Interviewer: The target is a glutaredoxin domain-containing protein from Bacillaceae: MKMMIIEPPSFRHPPGCQLTAFGTNHKSIHGRFVKMNKVTVYTTTHCPYCMMLKKFLKEQDIPFTEVNLDKNPSMIAKLVNTTGQLGVPQTEVNGRWIIGYDPTRILEALK

The starting nanobody, numbered sequentially along its chain, is: QVQLQESGGGSVQAGGSLTLSCAASGYTSSIKSTGWFRQAPGKENEGVAAIVTKLGVTTYADSVKGRFTISRDNAKDTVYLRMNSLKPEDTAIYYCASSKSYMWEPGQKLYWGQGTQVTVSS

Designer: All structures and effects on binding here are computed estimates, untested by experiment.

Interviewer: The first step is Leu55Ile + Pro106Asp. The binder's Leu55, in CDR2, rests on target Ile76, and Pro106, in CDR3, on target Tyr49. What happens?

Designer: Predicted binding is about unchanged, so the starting sequence remains the working design. The pose shifts, but both new residues keep the old partners, which may explain the tolerance.

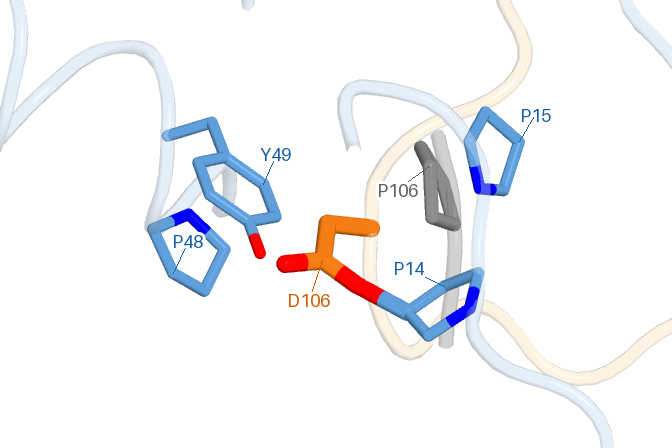
Pro106Asp near target Pro48 and Tyr49, with the old binder laid onto the new pose; old side chains are gray, new ones orange and target residues blue. Here and below, any dashes link polar atoms that lie close in one sampled model; the discussion ignores those that don't recur across predictions.

Interviewer: What about Gly35Met + Glu105Leu? Gly35, in CDR1, has no regular partner, while Glu105, in CDR3, meets target Cys47 and Val88.

Designer: There is no real predicted gain or loss, and neither swap stays. Met35 reaches target Phe11, and Leu105 keeps the glutamate's neighbours, suggesting that this position needs no charge.

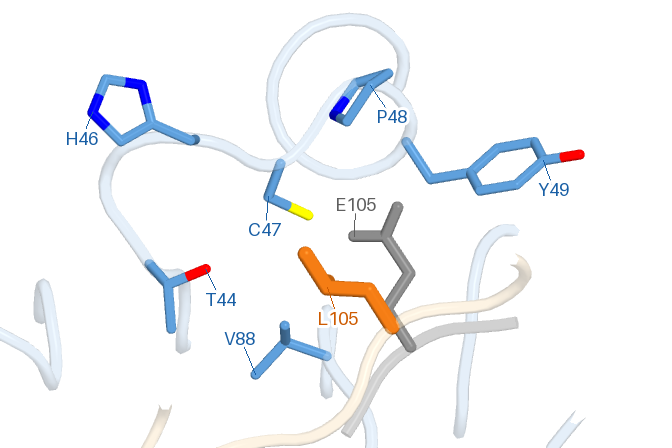
Glu105Leu beside target Cys47 and Val88.

Interviewer: Next is Tyr102Leu + Glu105Ser. Tyr102, in CDR3, lies against target Ile76, and Glu105 against Cys47 and Val88.

Designer: The modelled interface holds level, so the working design stands. Leu102 still covers Ile76, while the short Ser105 only grazes its partners. Neither original side chain seems essential here.

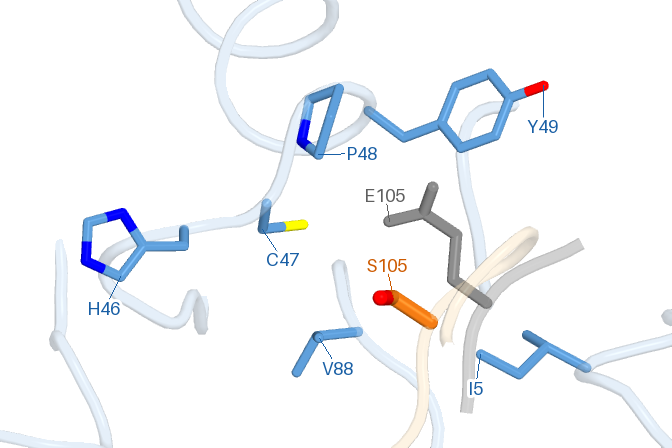
Glu105Ser near target Cys47 and Val88.

Interviewer: And Ala50Gln + Lys109Leu? Ala50, in CDR2, brushes target Leu86, and Lys109, in CDR3, touches target Ile5.

Designer: That variant is predicted to bind more weakly and is dropped. It has no reliable pose. A longer, polar glutamine might fit badly beside Leu86, but either swap could be responsible.

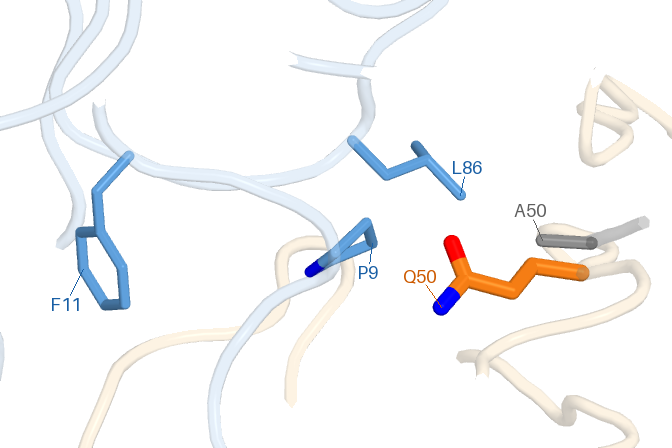
Ala50Gln near target Pro9, Phe11 and Leu86.

Interviewer: Then comes Pro106Ala + Leu110Met, both in CDR3. Pro106 sits on target Tyr49, and Leu110 just reaches target Met4.

Designer: The modelled interface improves, and this becomes the working design. Ala106 keeps Tyr49 and adds target Pro8, while Met110 has no lasting contact. Removing proline's ring may let the loop settle differently, though the two swaps can't be separated.

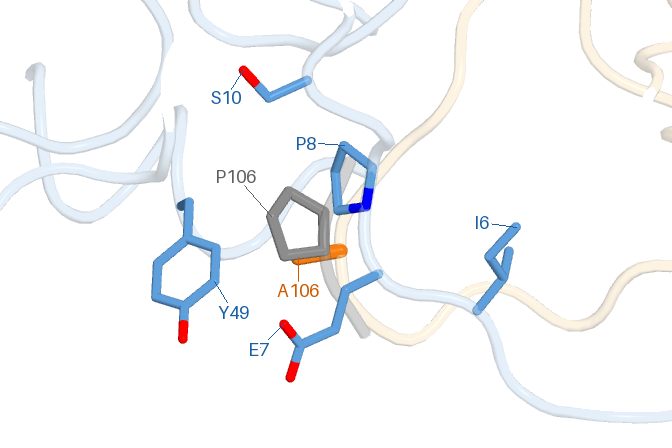
Pro106Ala with target Pro8 and Tyr49.

Interviewer: How does Met103Trp + Gln108Trp fare? In CDR3, Met103 nestles among target Thr44, Leu69, Ile76, Leu86 and Val88, while Gln108 has no consistent contact.

Designer: It brings a large predicted loss and is discarded. No convincing placement emerges. A mostly hydrophobic pocket that suits flexible methionine may not admit a rigid indole, although Trp108 could also contribute.

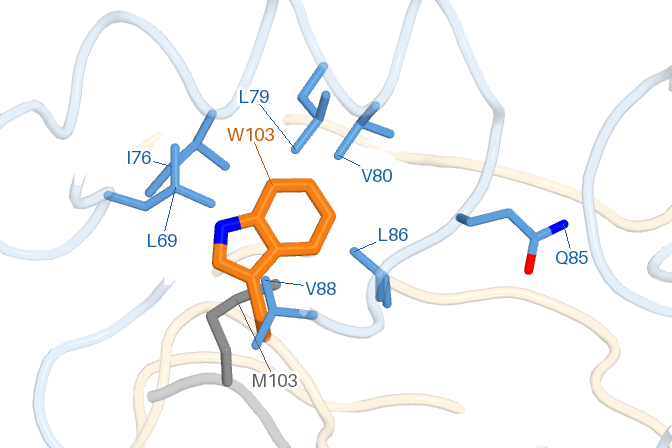
Met103Trp among target Leu69, Ile76, Leu86 and Val88.

Interviewer: Now Thr59Asn + Met103Leu + Ala106Leu. Thr59, in CDR2, touches target Val80 and hydrogen-bonds to the backbone of target Gly84. Met103 occupies its pocket, and Ala106 meets Pro8 and Tyr49.

Designer: The modelled interface deteriorates sharply, so none is kept. The pose is too uncertain to read. Leucine is hydrophobic but branched, so pocket shape may matter; a disturbed hydrogen bond or crowding at 106 is also plausible.

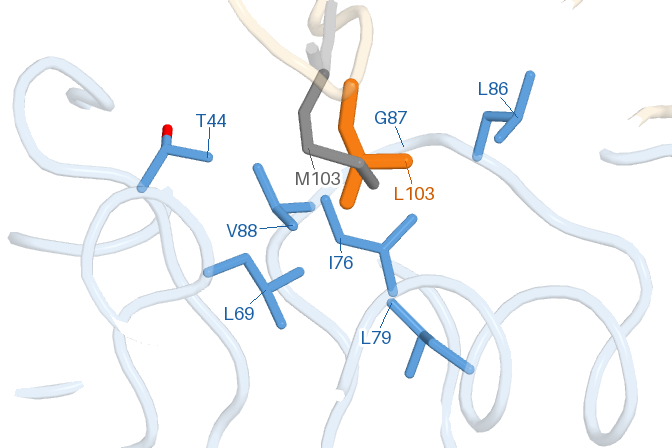
Met103Leu among target Thr44, Leu69, Ile76 and Val88.

Interviewer: What of Tyr102Phe + Gln108Leu? Tyr102 leans on target Ile76, and Gln108 has no settled partner.

Designer: Binding is predicted to stay much the same, and the working design is unchanged. In a shifted pose, Phe102 touches target Pro73 as well as Ile76, and Leu108 finds target Pro8. The tyrosine's hydroxyl looks dispensable.

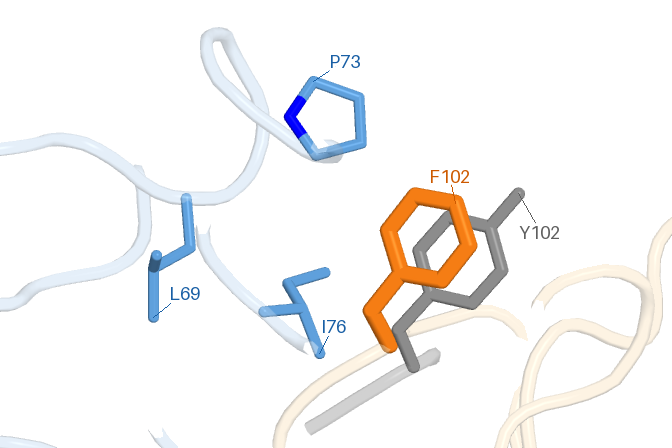
Tyr102Phe beside target Pro73 and Ile76.

Interviewer: Take Val57Asn + Lys109Arg + Tyr111Ser. Val57, in CDR2, lies on target Ala77 and Val80. Neither CDR3 residue holds a contact in this design.

Designer: It is predicted to bind far more weakly and is set aside. There is no trustworthy pose. I suspect the polar asparagine against a nonpolar stretch of helix, but the other swaps could alter the loop.

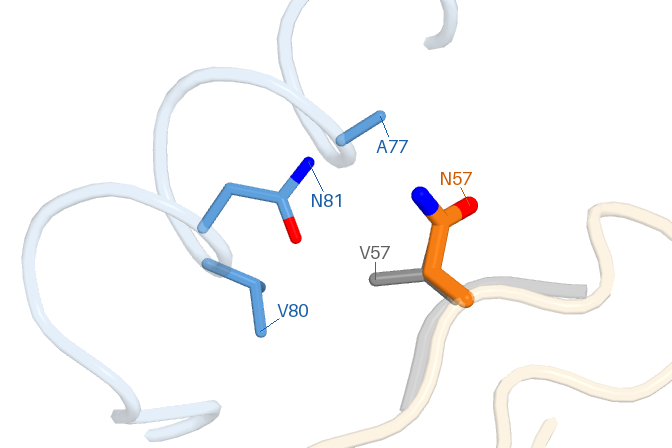
Val57Asn near target Ala77 and Val80, with the variant laid onto the earlier design's pose.

Interviewer: And Tyr102Leu + Glu105Ser + Gln108Ser? Tyr102 touches target Ile76, and Gln108 nothing regularly. Glu105 now hydrogen-bonds to target Thr44 and contacts Cys47.

Designer: This is a predicted loss, so it goes no further. Leu102 keeps Ile76 and Ser108 stays unengaged, but Ser105 retains only Cys47. The first two swaps were neutral before Glu105 had that hydrogen bond, so losing it may be the cost, unless Ser108 is responsible.

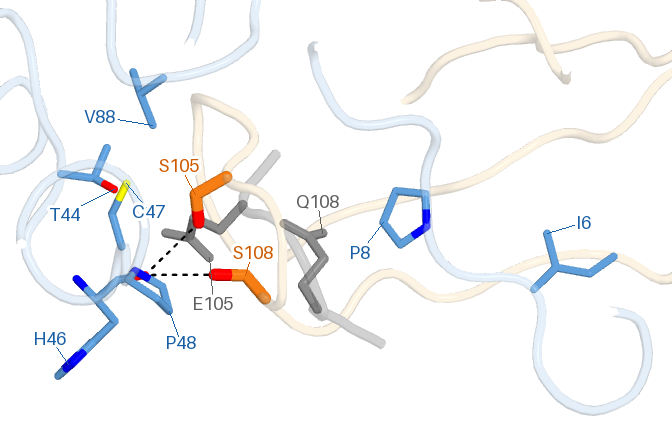
Glu105Ser and Gln108Ser near target Pro8, Thr44 and Cys47.

Interviewer: Next, Thr59Gln + Trp104Ile + Gly107Gln. Thr59 bonds to target Gly84 and touches Val80. In CDR3, Trp104 lies on target Leu86 and makes backbone-to-backbone hydrogen bonds with Leu86 and Val88; Gly107 has no regular contact.

Designer: A steep predicted loss rules it out. The binder finds no dependable position. Backbone bonds don't require tryptophan, but its broad ring may support them. Lengthening residue 59 or giving up glycine's flexibility could also hurt.

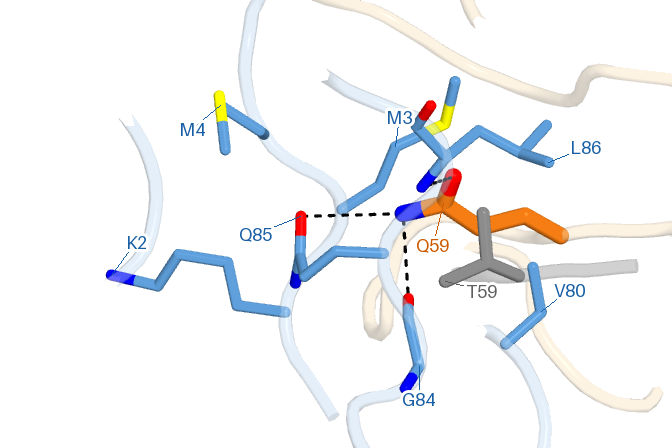
Thr59Gln near target Val80, Gly84 and Leu86.

Interviewer: What happens with Glu105Tyr + Lys109Tyr? Glu105 has its bond to target Thr44 and its contact with Cys47, while Lys109 has no stable partner.

Designer: The pair is predicted to bind more tightly and enters the working design. Tyr105 spreads over target His46, Cys47 and Pro48, and Tyr109 reaches target Met3. The binder's Ala50 also settles on Leu86, and Met103 gains Val80. Broader packing probably outweighs the lost hydrogen bond, though neither tyrosine can take sole credit.

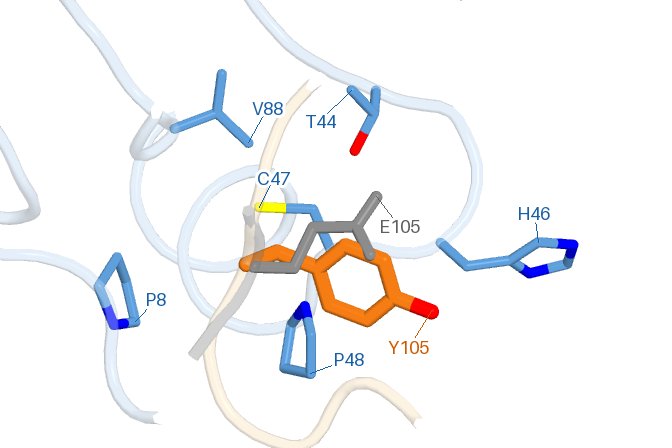
Glu105Tyr with target His46, Cys47 and Pro48.

Interviewer: Then Ala50Ile + Tyr102Phe. Ala50 is against target Leu86, and Tyr102 against target Pro73 and Ile76.

Designer: The modelled interface deteriorates badly, and both are dropped. No credible pose remains. Phe102 was tolerated earlier, so suspicion falls on Ile50. Together with the glutamine result, this suggests little spare room beside Leu86.

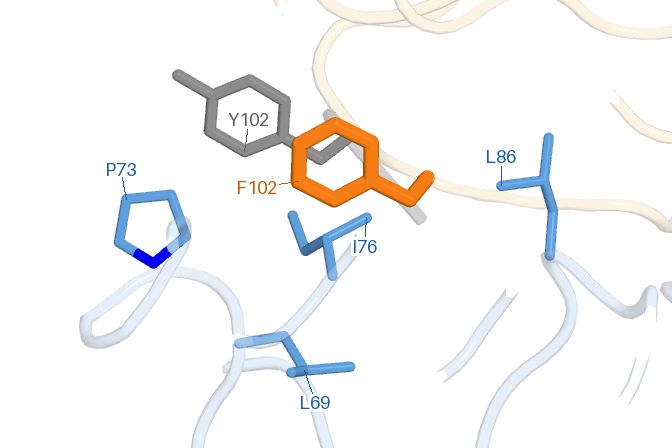
Tyr102Phe near target Pro73 and Ile76, with the variant laid onto the earlier design's pose.

Interviewer: How about Tyr102Phe + Tyr105Asp? Tyr102 meets target Pro73 and Ile76, and Tyr105 covers His46, Cys47 and Pro48.

Designer: Weaker binding is predicted, so both tyrosines stay. The pose moves, leaving Phe102 with only Ile76 and Asp105 with only Cys47. A short, charged side chain probably cannot replace the ring's coverage.

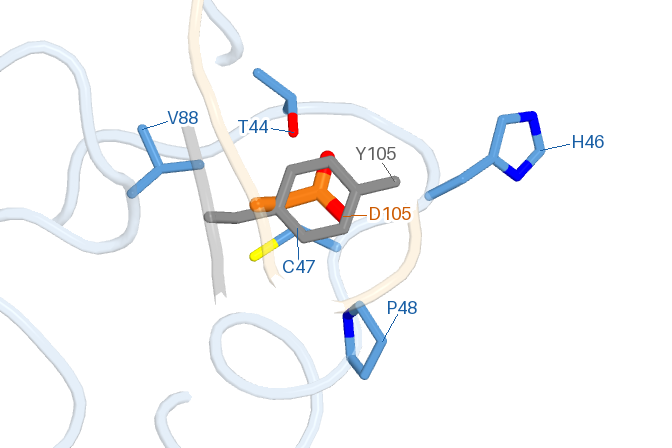
Tyr105Asp near target His46, Cys47 and Pro48, with the old binder laid onto the new pose.

Interviewer: Consider Met103Glu + Trp104Phe + Tyr109Val. Met103 fills the target's pocket, Trp104 pairs with the backbone of Leu86 and Val88, and Tyr109 touches Met3.

Designer: The predicted loss is large, and the working design stands. The model cannot place this variant with any certainty. Burying a carboxylate among hydrophobic residues is a likely penalty, and the smaller side chains at 104 and 109 may add to it.

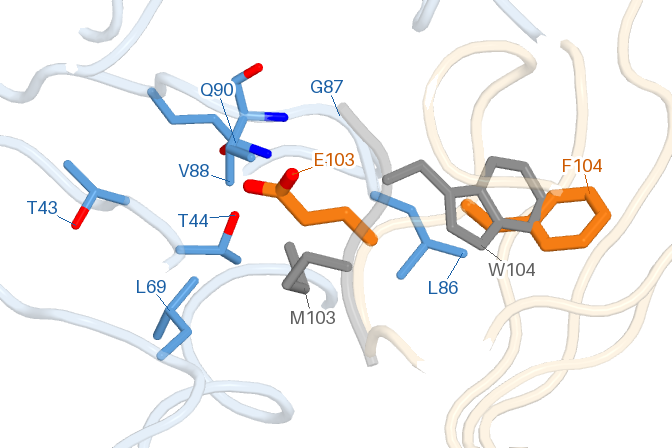
Met103Glu and Trp104Phe near target Leu69, Leu86 and Val88, with the variant laid onto the earlier design's pose.

Interviewer: And Ser101His + Tyr102Lys + Tyr111Asp, all in CDR3? Ser101 has no regular contact, Tyr102 touches target Pro73 and Ile76, and Tyr111 now touches target Met3.

Designer: The result is a predicted gain, and all three are carried forward. Lys102 keeps Ile76, presumably through its hydrocarbon stem, while His101 and Asp111 make no lasting contact. The contacts don't explain the improvement.

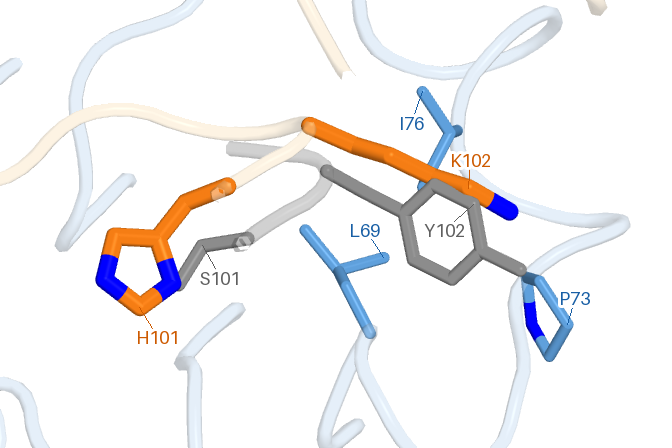
Tyr102Lys and Ser101His near target Leu69, Pro73 and Ile76.

Interviewer: Which design comes out best overall?

Designer: That one, combining Ser101His + Tyr102Lys + Glu105Tyr + Pro106Ala + Lys109Tyr + Leu110Met + Tyr111Asp. It is predicted to bind far more tightly than the start, with moderate confidence in the modelled interface. Its sequence is: QVQLQESGGGSVQAGGSLTLSCAASGYTSSIKSTGWFRQAPGKENEGVAAIVTKLGVTTYADSVKGRFTISRDNAKDTVYLRMNSLKPEDTAIYYCASSKHKMWYAGQYMDWGQGTQVTVSS

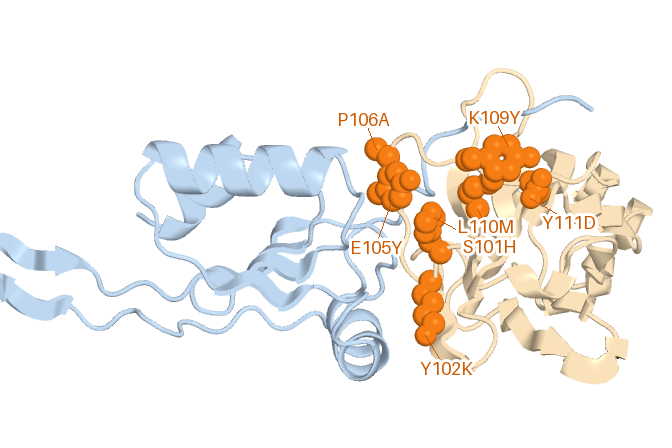
The whole final complex, with the target pale blue, the binder pale orange and side chains that differ from the start as orange spheres.

Interviewer: What does this target want from a binder?

Designer: The predictions favor a hydrophobic core in CDR3: flexible Met103 in the pocket around target Leu69, Ile76 and Val88, and Trp104 on Leu86, its backbone paired with Leu86 and Val88. Around it, they favor an aromatic at 105 over target Cys47 and Pro48, a small residue at 106 by Tyr49, and tyrosine at 109 by Met3. Position 102 accepts varied side chains that can lie against Ile76.

In CDR2, they favor small Ala50 by target Leu86, nonpolar residues at 55 and 57 along the helix, and Thr59 bonded to Gly84. They argue against bulk at 50, polarity at 57, replacing 59, 103 or 104, and short polar residues at 105. Since every step combines swaps, these preferences remain inferences.